Engineer: The target is a SnoaL-like polyketide cyclase: MTDENKALARRWYEEVWNAGNAAALTELLAPAAETHGFPEPAAALHGAAAFSERLKEFQRSFSNINVHVDEVIAEGDTVAVRWTARMKHTGEGLGIQPTGRDVTLPGSSFLWMKNGRITEGWESMDLTKVRRQLEAA

The starting antibody Fv is: VH: EVQLVQSGAEVKKPGASVKVSCKASGYTFTSYLMHWVRQAPGQGLEWIGYINAKNGRITYARKFQGRVTMTADTSTSTVYMELSSLRSEDTAVYYCARILTPELDGFAYWGQGTLVTVSS VL: DVQVTQSPSSLSASVGDRVTITCRSSQSLLQWLLGSDWSWYLHKPGKAPQLLIYEDSNRASGVPDRFSGSGSGTDFTLTISSLQPEDFATYYCQQIFVGISTFGQGTKVEIK

Predicted structure:
């Protein structure tokens, strides 16, 4: 069970975030899954469709999105992941011209899982690091 | 004290290029971005872009992409802005401006401005 | 690209009046999550622009406390609590997002 949940978490980052596999998103994320941890007004994402739209927004803004799983631990239905995301600002989705800058963002997630799917996620990251790196000279 | 001293007024014909200089003093030249802003007669302020004097990295406003080139000479502490394919609507006062701190911030220090006139 | 709308484009006021100038940004949700900074400038003919407010609400060195900046979300406001003779000028807001600068079109404050 805990080994299966760790494997699910690793597949989530590898197939959904790194590979951009829309079929994997539907397989691994429960349709009513809740995602939390973002500042207001977008504090929570309600459902897999809302998460999918947020992911597309990132993909319109950044290329070469790579989330490396640094650590993963599991207890019961809960998985905690420490990760490092890397990406390049090459798209128009931020509403500004692409800067071409590389971004590294460390973060962590608590994922709740049931029946082989993620049902809730809580994200923790410092988004000011993204802004600073896009501003960097 | 921080000073930004720009080159003198220029008169150009349509289709020509102009290169405006901005000589900096009173601070560590390579530690701050240098921005360029212009104001056409009767118009507001318009951002052109910036250069990082340390590494030469540039960012241009989309409107000026392909017509503007910014360079920095660390040996003279001077930034240059060159605008090519001039049109009459490029007639403006051109300012260099330095950010307040080494982090990106408001434009605290401004050159005196350089009038560029484009007329046939 | 980000659009910044500044209002009003001009106003007439008397010494001692309270003046309010507003800027609104068209920024996206992702842009909001990453954050941006606002600055305000005073500009008089024949002079370079003068920084009044940076990082939303901080007064630049030497700027009197009658000038204040405030706002939330996509709307930012410059307030002059009691207009002085030297304050008749054109004012510009500026949004700074990841090093990209966008100015409002300006507000001319004229003596009544």
């Amino acid at each position: 069970m805990t080994d299966e949940n760790k494997a699910l978490a690793r597949r989530w980052y590898e197939e959904v975030w790194n590979a951009g596999n829309a079929a994997a998103l539907t397989e691994l994320l429960a349709p009513a899954a809740e995602t939390h941890g973002f500042p207001e007004p977008a504090a929570a994402l309600h459902g897999a469709a809302a998460f999918s739209e947020r992911l597309k927004e990132f993909q319109r803004s950044f290329s070469n999105i790579n989330v490396h799983v640094d650590e993963v631990i599991a207890e019961g239905d809960t998985v905690a992941v420490r990760w490092t995301a890397r990406m390049k600002h090459t798209g128009e989705g931020l509403g500004i011209q692409p800067t071409g800058r590389d971004v590294t963002l460390p973060g962590s997630s608590f994922l709740w899982m049931k029946n082989g799917r993620i049902t809730e996620g809580w994200e923790s990251m410092d988004l000011t690091k993204v802004r600073r790196q896009l501003e960097a000279a | 004290e921080v000073q930004l001293v720009q080159s003198g007024a220029e008169v150009k014909k349509p289709g020509a290029s102009v290169k405006v200089s901005c000589k900096a003093s009173g601070y560590t030249f390579t530690s701050y971005l240098m921005h360029w802003v212009r104001q056409a007669p009767g118009q507001g302020l318009e951002w052109i872009g910036y250069i990082n004097a340390k590494n030469g990295r540039i960012t241009y406003a989309r409107k000026f992409q392909g017509r503007v080139t910014m360079t920095a000479d660390t040996s003279t502490s001077t930034v240059y802005m060159e605008l090519s394919s001039l049109r009459s609507e490029d007639t403006a006062v051109y300012y260099c401006a330095r950010i307040l701190t080494p982090e990106l911030d408001g434009f605290a220090y401004w050159g005196q401005g350089t009038l560029v006139t484009v007329s046939s | 690209d980000v659009q910044v709308t500044q209002s009003p484009s001009s106003l007439s006021a008397s010494v001692g009046d309270r003046v309010t100038i507003t800027c609104r940004s068209s920024q996206s949700l992702l842009q909001w999550l990453l954050g941006s900074d606002w600055s305000w400038y005073l500009h008089k003919p024949g002079k370079a622009p003068q920084l009044l407010i940076y990082e939303d609400s901080n007064r630049a060195s030497g700027v009197p406390d009658r000038f204040s900046g405030s706002g939330s979300g996509t709307d930012f406001t410059l307030t002059i609590s009691s207009l002085q003779p030297e304050d008749f000028a054109t004012y510009y807001c500026q949004q700074i997002f990841v090093g990209i600068s966008t100015f409002g079109q300006g507000t001319k404050v004229e003596i009544k």

How does it sit?

Analyst: The structures and binding outcomes here are all computed, not measured. Numbering is sequential along each chain, with HC for heavy and LC for light.

LC Leu30 and Leu34 in CDR-L1 cover target Phe58, Leu94, Leu127 and Val130, while LC Phe97, Val98 and Ile100 in CDR-L3 gather around target Ile96. Salt bridges join LC Asp37 to target Arg131 and HC Arg62 to target Glu92.

Engineer: Tell me whether HC Asn55 to Val leaves binding better or worse.

Analyst: Worse, by prediction. This CDR-H2 asparagine only grazes target Ala137, yet with the branched, nonpolar valine no reliable pose emerges. So faint a contact doesn't explain the loss.

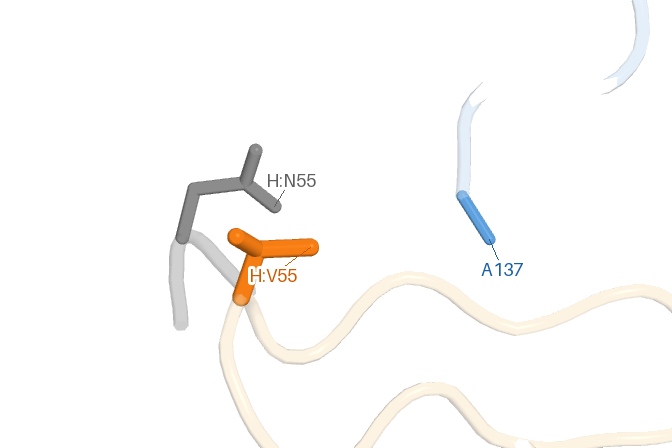
HC Asn55 to Val beside target Ala137, with the old side chain gray, the new one orange and the target blue. Each close-up shows one of several predicted models, with close polar atoms joined by dashes; the text counts only contacts that most of the models share.

Engineer: Would LC Val98 to Gln help or hurt the interaction?

Analyst: It is predicted to hurt. Valine nestles against target Ile96, Arg131, Leu134 and Glu135, whereas the glutamine design has no dependable placement. A longer, polar side chain probably suits that partly greasy spot poorly.

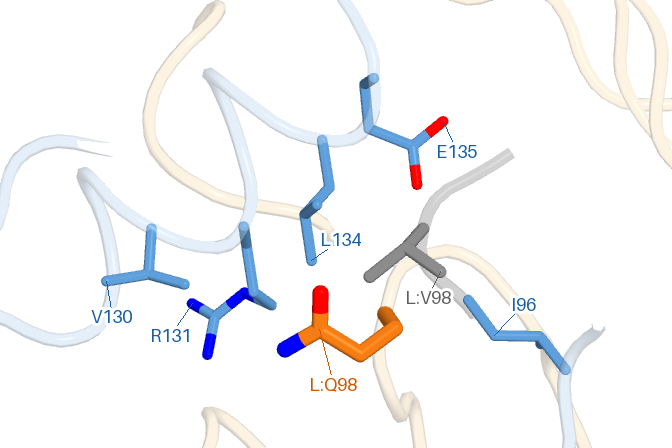
LC Val98 to Gln among target Ile96, Arg131, Leu134 and Glu135.

Engineer: Is LC Leu34 to Phe neutral for binding?

Analyst: No, it's modelled as detrimental. Leucine fits against target Leu94, Leu127 and Val130, and its backbone hydrogen-bonds to target Arg131. With phenylalanine the pose is uncertain, perhaps because the rigid ring is too bulky.

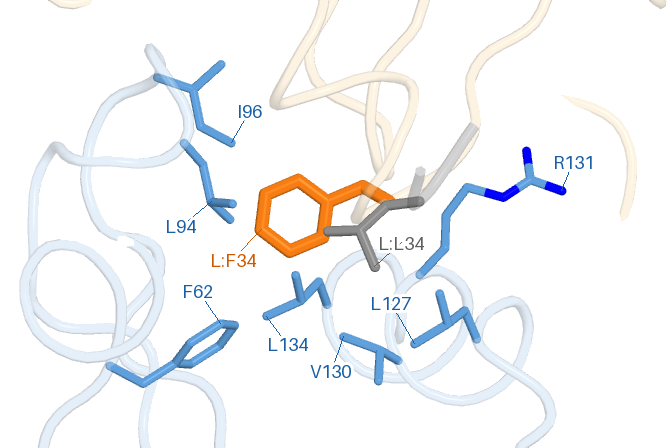
LC Leu34 to Phe, overlaid on the earlier pose, with target Phe62, Leu94, Leu127 and Val130.

Engineer: If we swap HC Asn55 to Ser, does the binder hold on any differently?

Analyst: Yes, it is expected to lose hold. The light touch on target Ala137 gives way to an unsettled pose. Since both polar serine and nonpolar valine fall short, asparagine may support the loop's own shape.

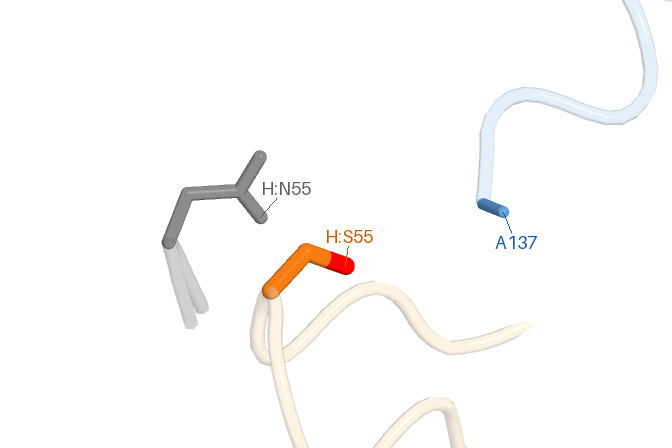
HC Asn55 to Ser beside target Ala137.

Engineer: Does LC Val98 to Lys weaken or strengthen binding?

Analyst: It weakens predicted binding. Lysine could in principle pair with target Glu135, but no convincing arrangement appears. As with glutamine, the likely cost is losing a compact hydrophobic group against target Ile96 and Leu134. The starting design remains the running best.

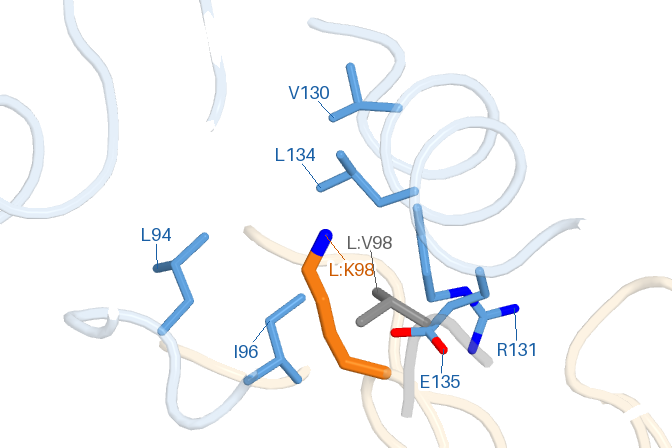
LC Val98 to Lys among target Ile96, Arg131, Leu134 and Glu135.

Engineer: How does LC Gly99 to Asn fare against the running best?

Analyst: It fares far better in the predictions and becomes the running best. Glycine in CDR-L3 hardly reaches target Glu135, while asparagine rests against it. HC Leu104 leaves that glutamate, HC Asp105 comes near it, and LC Leu30 loses its backbone hydrogen bond to target Glu57. The added packing may help, though these contacts don't account for so large a gain.

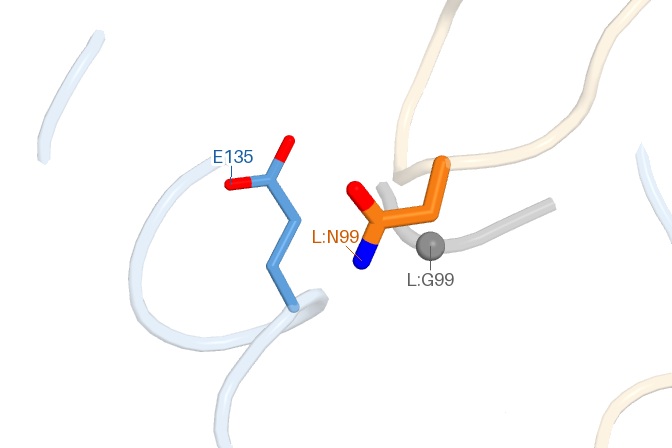
LC Gly99 to Asn beside target Glu135.

Engineer: Does HC Asp105 to Arg leave binding better or worse?

Analyst: Neither; computed binding looks about equal, so aspartate stays. In CDR-H3 it lies near the similarly charged target Glu135. Arginine makes a salt bridge there but approaches target Arg131, so attraction and repulsion plausibly cancel.

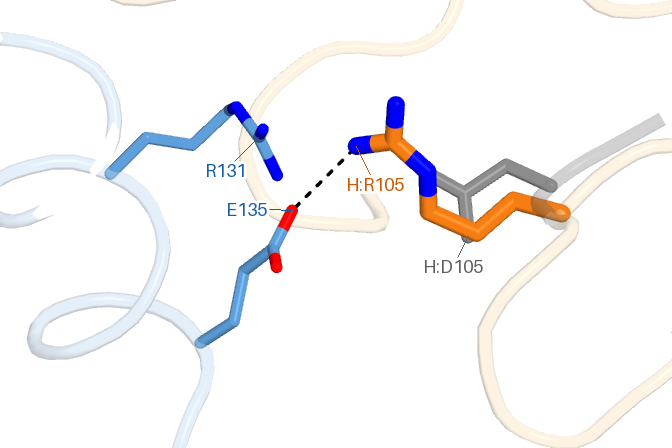
HC Asp105 to Arg with target Arg131 and Glu135.

Engineer: Would LC Gly35 to Asp help or hurt?

Analyst: It hurts, as modelled, and is dropped. The CDR-L1 glycine hydrogen-bonds through its backbone to target Arg131, which aspartate merely brushes despite its opposite charge. That bond may depend on glycine's backbone freedom.

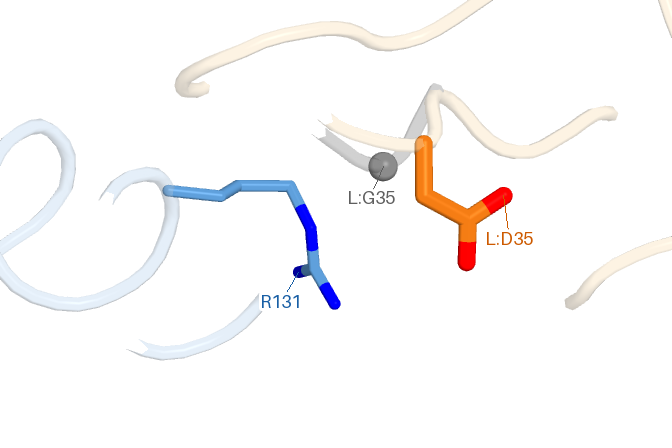
LC Gly35 to Asp beside target Arg131.

Engineer: Is LC Leu34 to Met a neutral mutation?

Analyst: No, it's predicted to be beneficial, and it joins LC Asn99 in the running best. Methionine keeps leucine's contacts and also reaches target Phe62. Elsewhere, LC Leu29 meets target Pro41, and HC Asp105 moves away from target Glu135. A slender, flexible chain seems to fit where phenylalanine's ring may not.

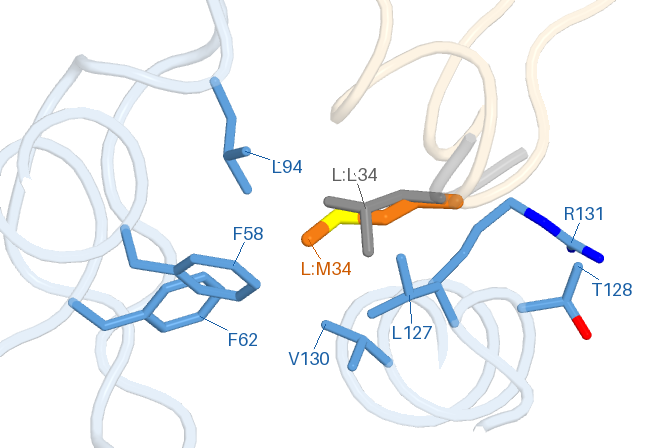
LC Leu34 to Met among target Phe62, Leu94, Leu127 and Val130.

Engineer: With LC Ser28 to Pro, does the binder hold on any differently?

Analyst: Yes, it is expected to hold on better, and proline is carried forward. Serine's hydrogen bond to target Glu57 is traded for packing against target Leu94 and Gly95. LC Leu30 gains contact with target Leu94, and LC Phe97 with target Arg131. Against that, LC Gln31 loses its hydrogen bond to target Gly93 and its packing with Leu94, LC Leu29 leaves target Pro41, and HC Asp105 nears target Glu135 again. The new packing, perhaps with a stiffer CDR-L1, appears to outweigh those costs.

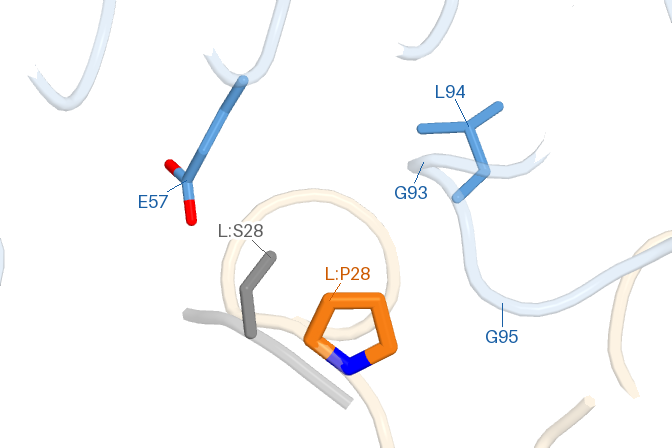
LC Ser28 to Pro with target Glu57, Gly93, Leu94 and Gly95.

Engineer: On this running best, does HC Asp105 to Arg weaken or strengthen binding?

Analyst: It greatly weakens predicted binding and is not kept. Aspartate again sits near target Glu135, but now the arginine design finds no trustworthy pose. The contacts don't say why; LC Met34 and Pro28, added since, may change what the interface tolerates.

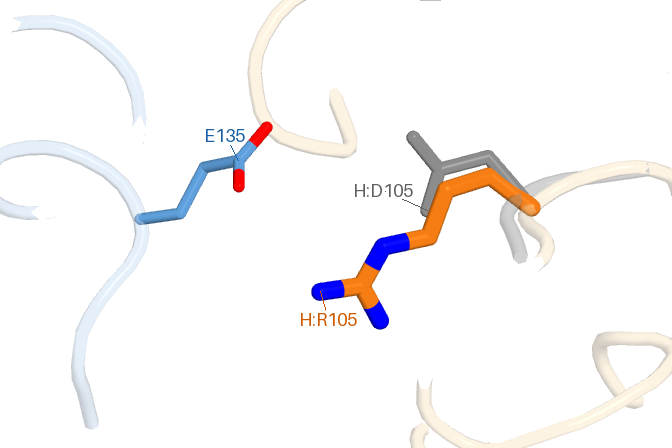
HC Asp105 to Arg, overlaid on the earlier pose, beside target Glu135.

Engineer: How does HC Ser31 to Asp fare?

Analyst: About equally, by prediction, so serine stays. Neither residue at this CDR-H1 position makes lasting contact with the target.

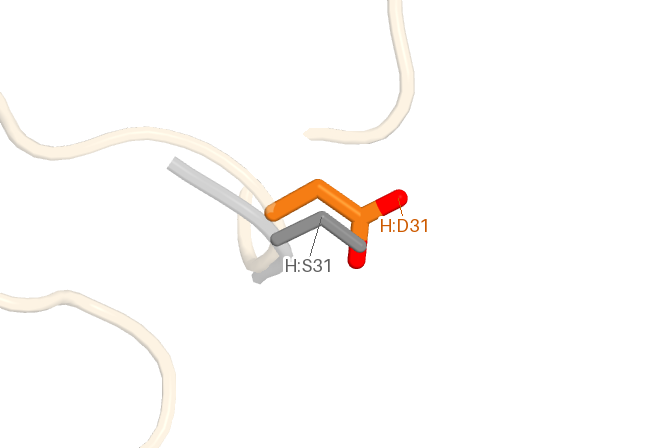
HC Ser31 to Asp, with no target residue near enough to draw.

Engineer: Tell me whether LC Ile100 to Val leaves binding better or worse.

Analyst: Neither; modelled binding is about level, and isoleucine is retained. Both side chains lean on target Ile96, so the smaller seems sufficient, although LC Val2 loses its backbone hydrogen bond to target Gly95.

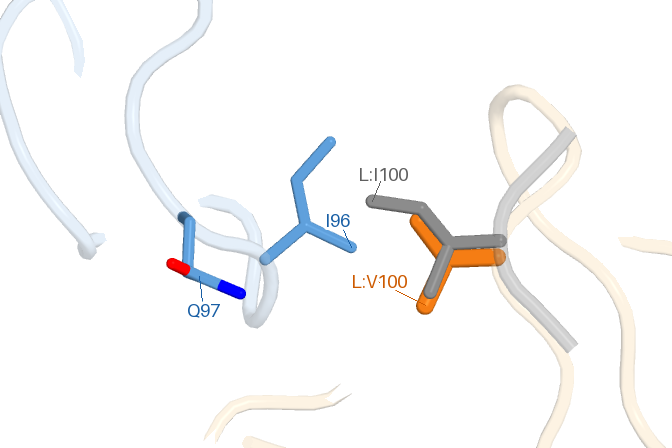
LC Ile100 to Val beside target Ile96 and Gln97.

Engineer: Would HC Arg57 to Asp help or hurt?

Analyst: Neither, really, in the predictions, so arginine stays. In CDR-H2 it faces the like charge of target Arg101, and aspartate forms a salt bridge instead. Water may screen this pair enough that it matters little.

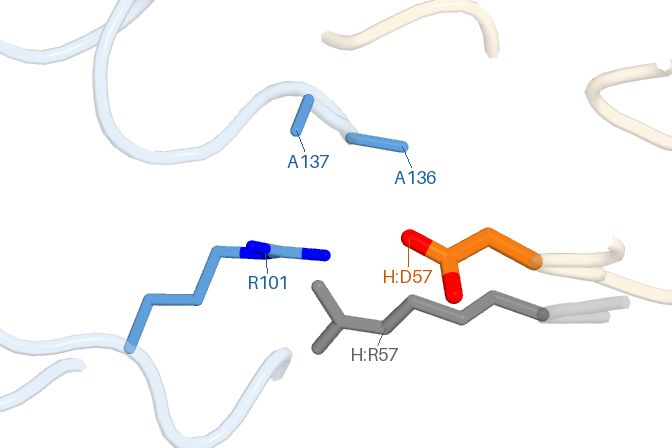
HC Arg57 to Asp with target Arg101, Ala136 and Ala137.

Engineer: Which design is best overall?

Analyst: The one combining LC Gly99 to Asn, LC Leu34 to Met and LC Ser28 to Pro, predicted to bind far better than the start: VH: EVQLVQSGAEVKKPGASVKVSCKASGYTFTSYLMHWVRQAPGQGLEWIGYINAKNGRITYARKFQGRVTMTADTSTSTVYMELSSLRSEDTAVYYCARILTPELDGFAYWGQGTLVTVSS VL: DVQVTQSPSSLSASVGDRVTITCRSSQPLLQWLMGSDWSWYLHKPGKAPQLLIYEDSNRASGVPDRFSGSGSGTDFTLTISSLQPEDFATYYCQQIFVNISTFGQGTKVEIK

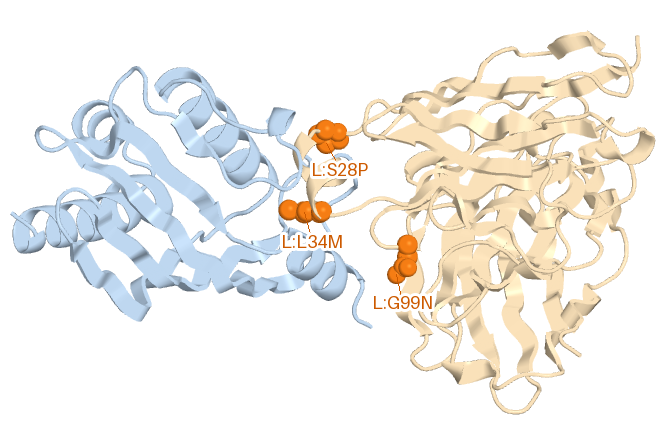
The final complex, with the target pale blue, the binder pale orange and the mutated side chains as orange spheres.

Engineer: What does this target want from a binder?

Analyst: The predictions favor well-fitted hydrophobic packing from the light chain: LC Pro28 against target Leu94 and Gly95, flexible LC Met34 reaching target Phe62, compact LC Val98 by target Ile96 and Leu134, and isoleucine or valine at LC position 100. They also favor LC Gly35 for its backbone bond to target Arg131, and asparagine at LC position 99 and HC position 55, though neither asparagine has a steady contact in the final complex.

They disfavor phenylalanine at LC position 34, aspartate at LC position 35, long polar side chains at LC position 98 and, with the final light chain, arginine at HC position 105. The new salt bridges to target Arg101 and Glu135 bring no predicted gain.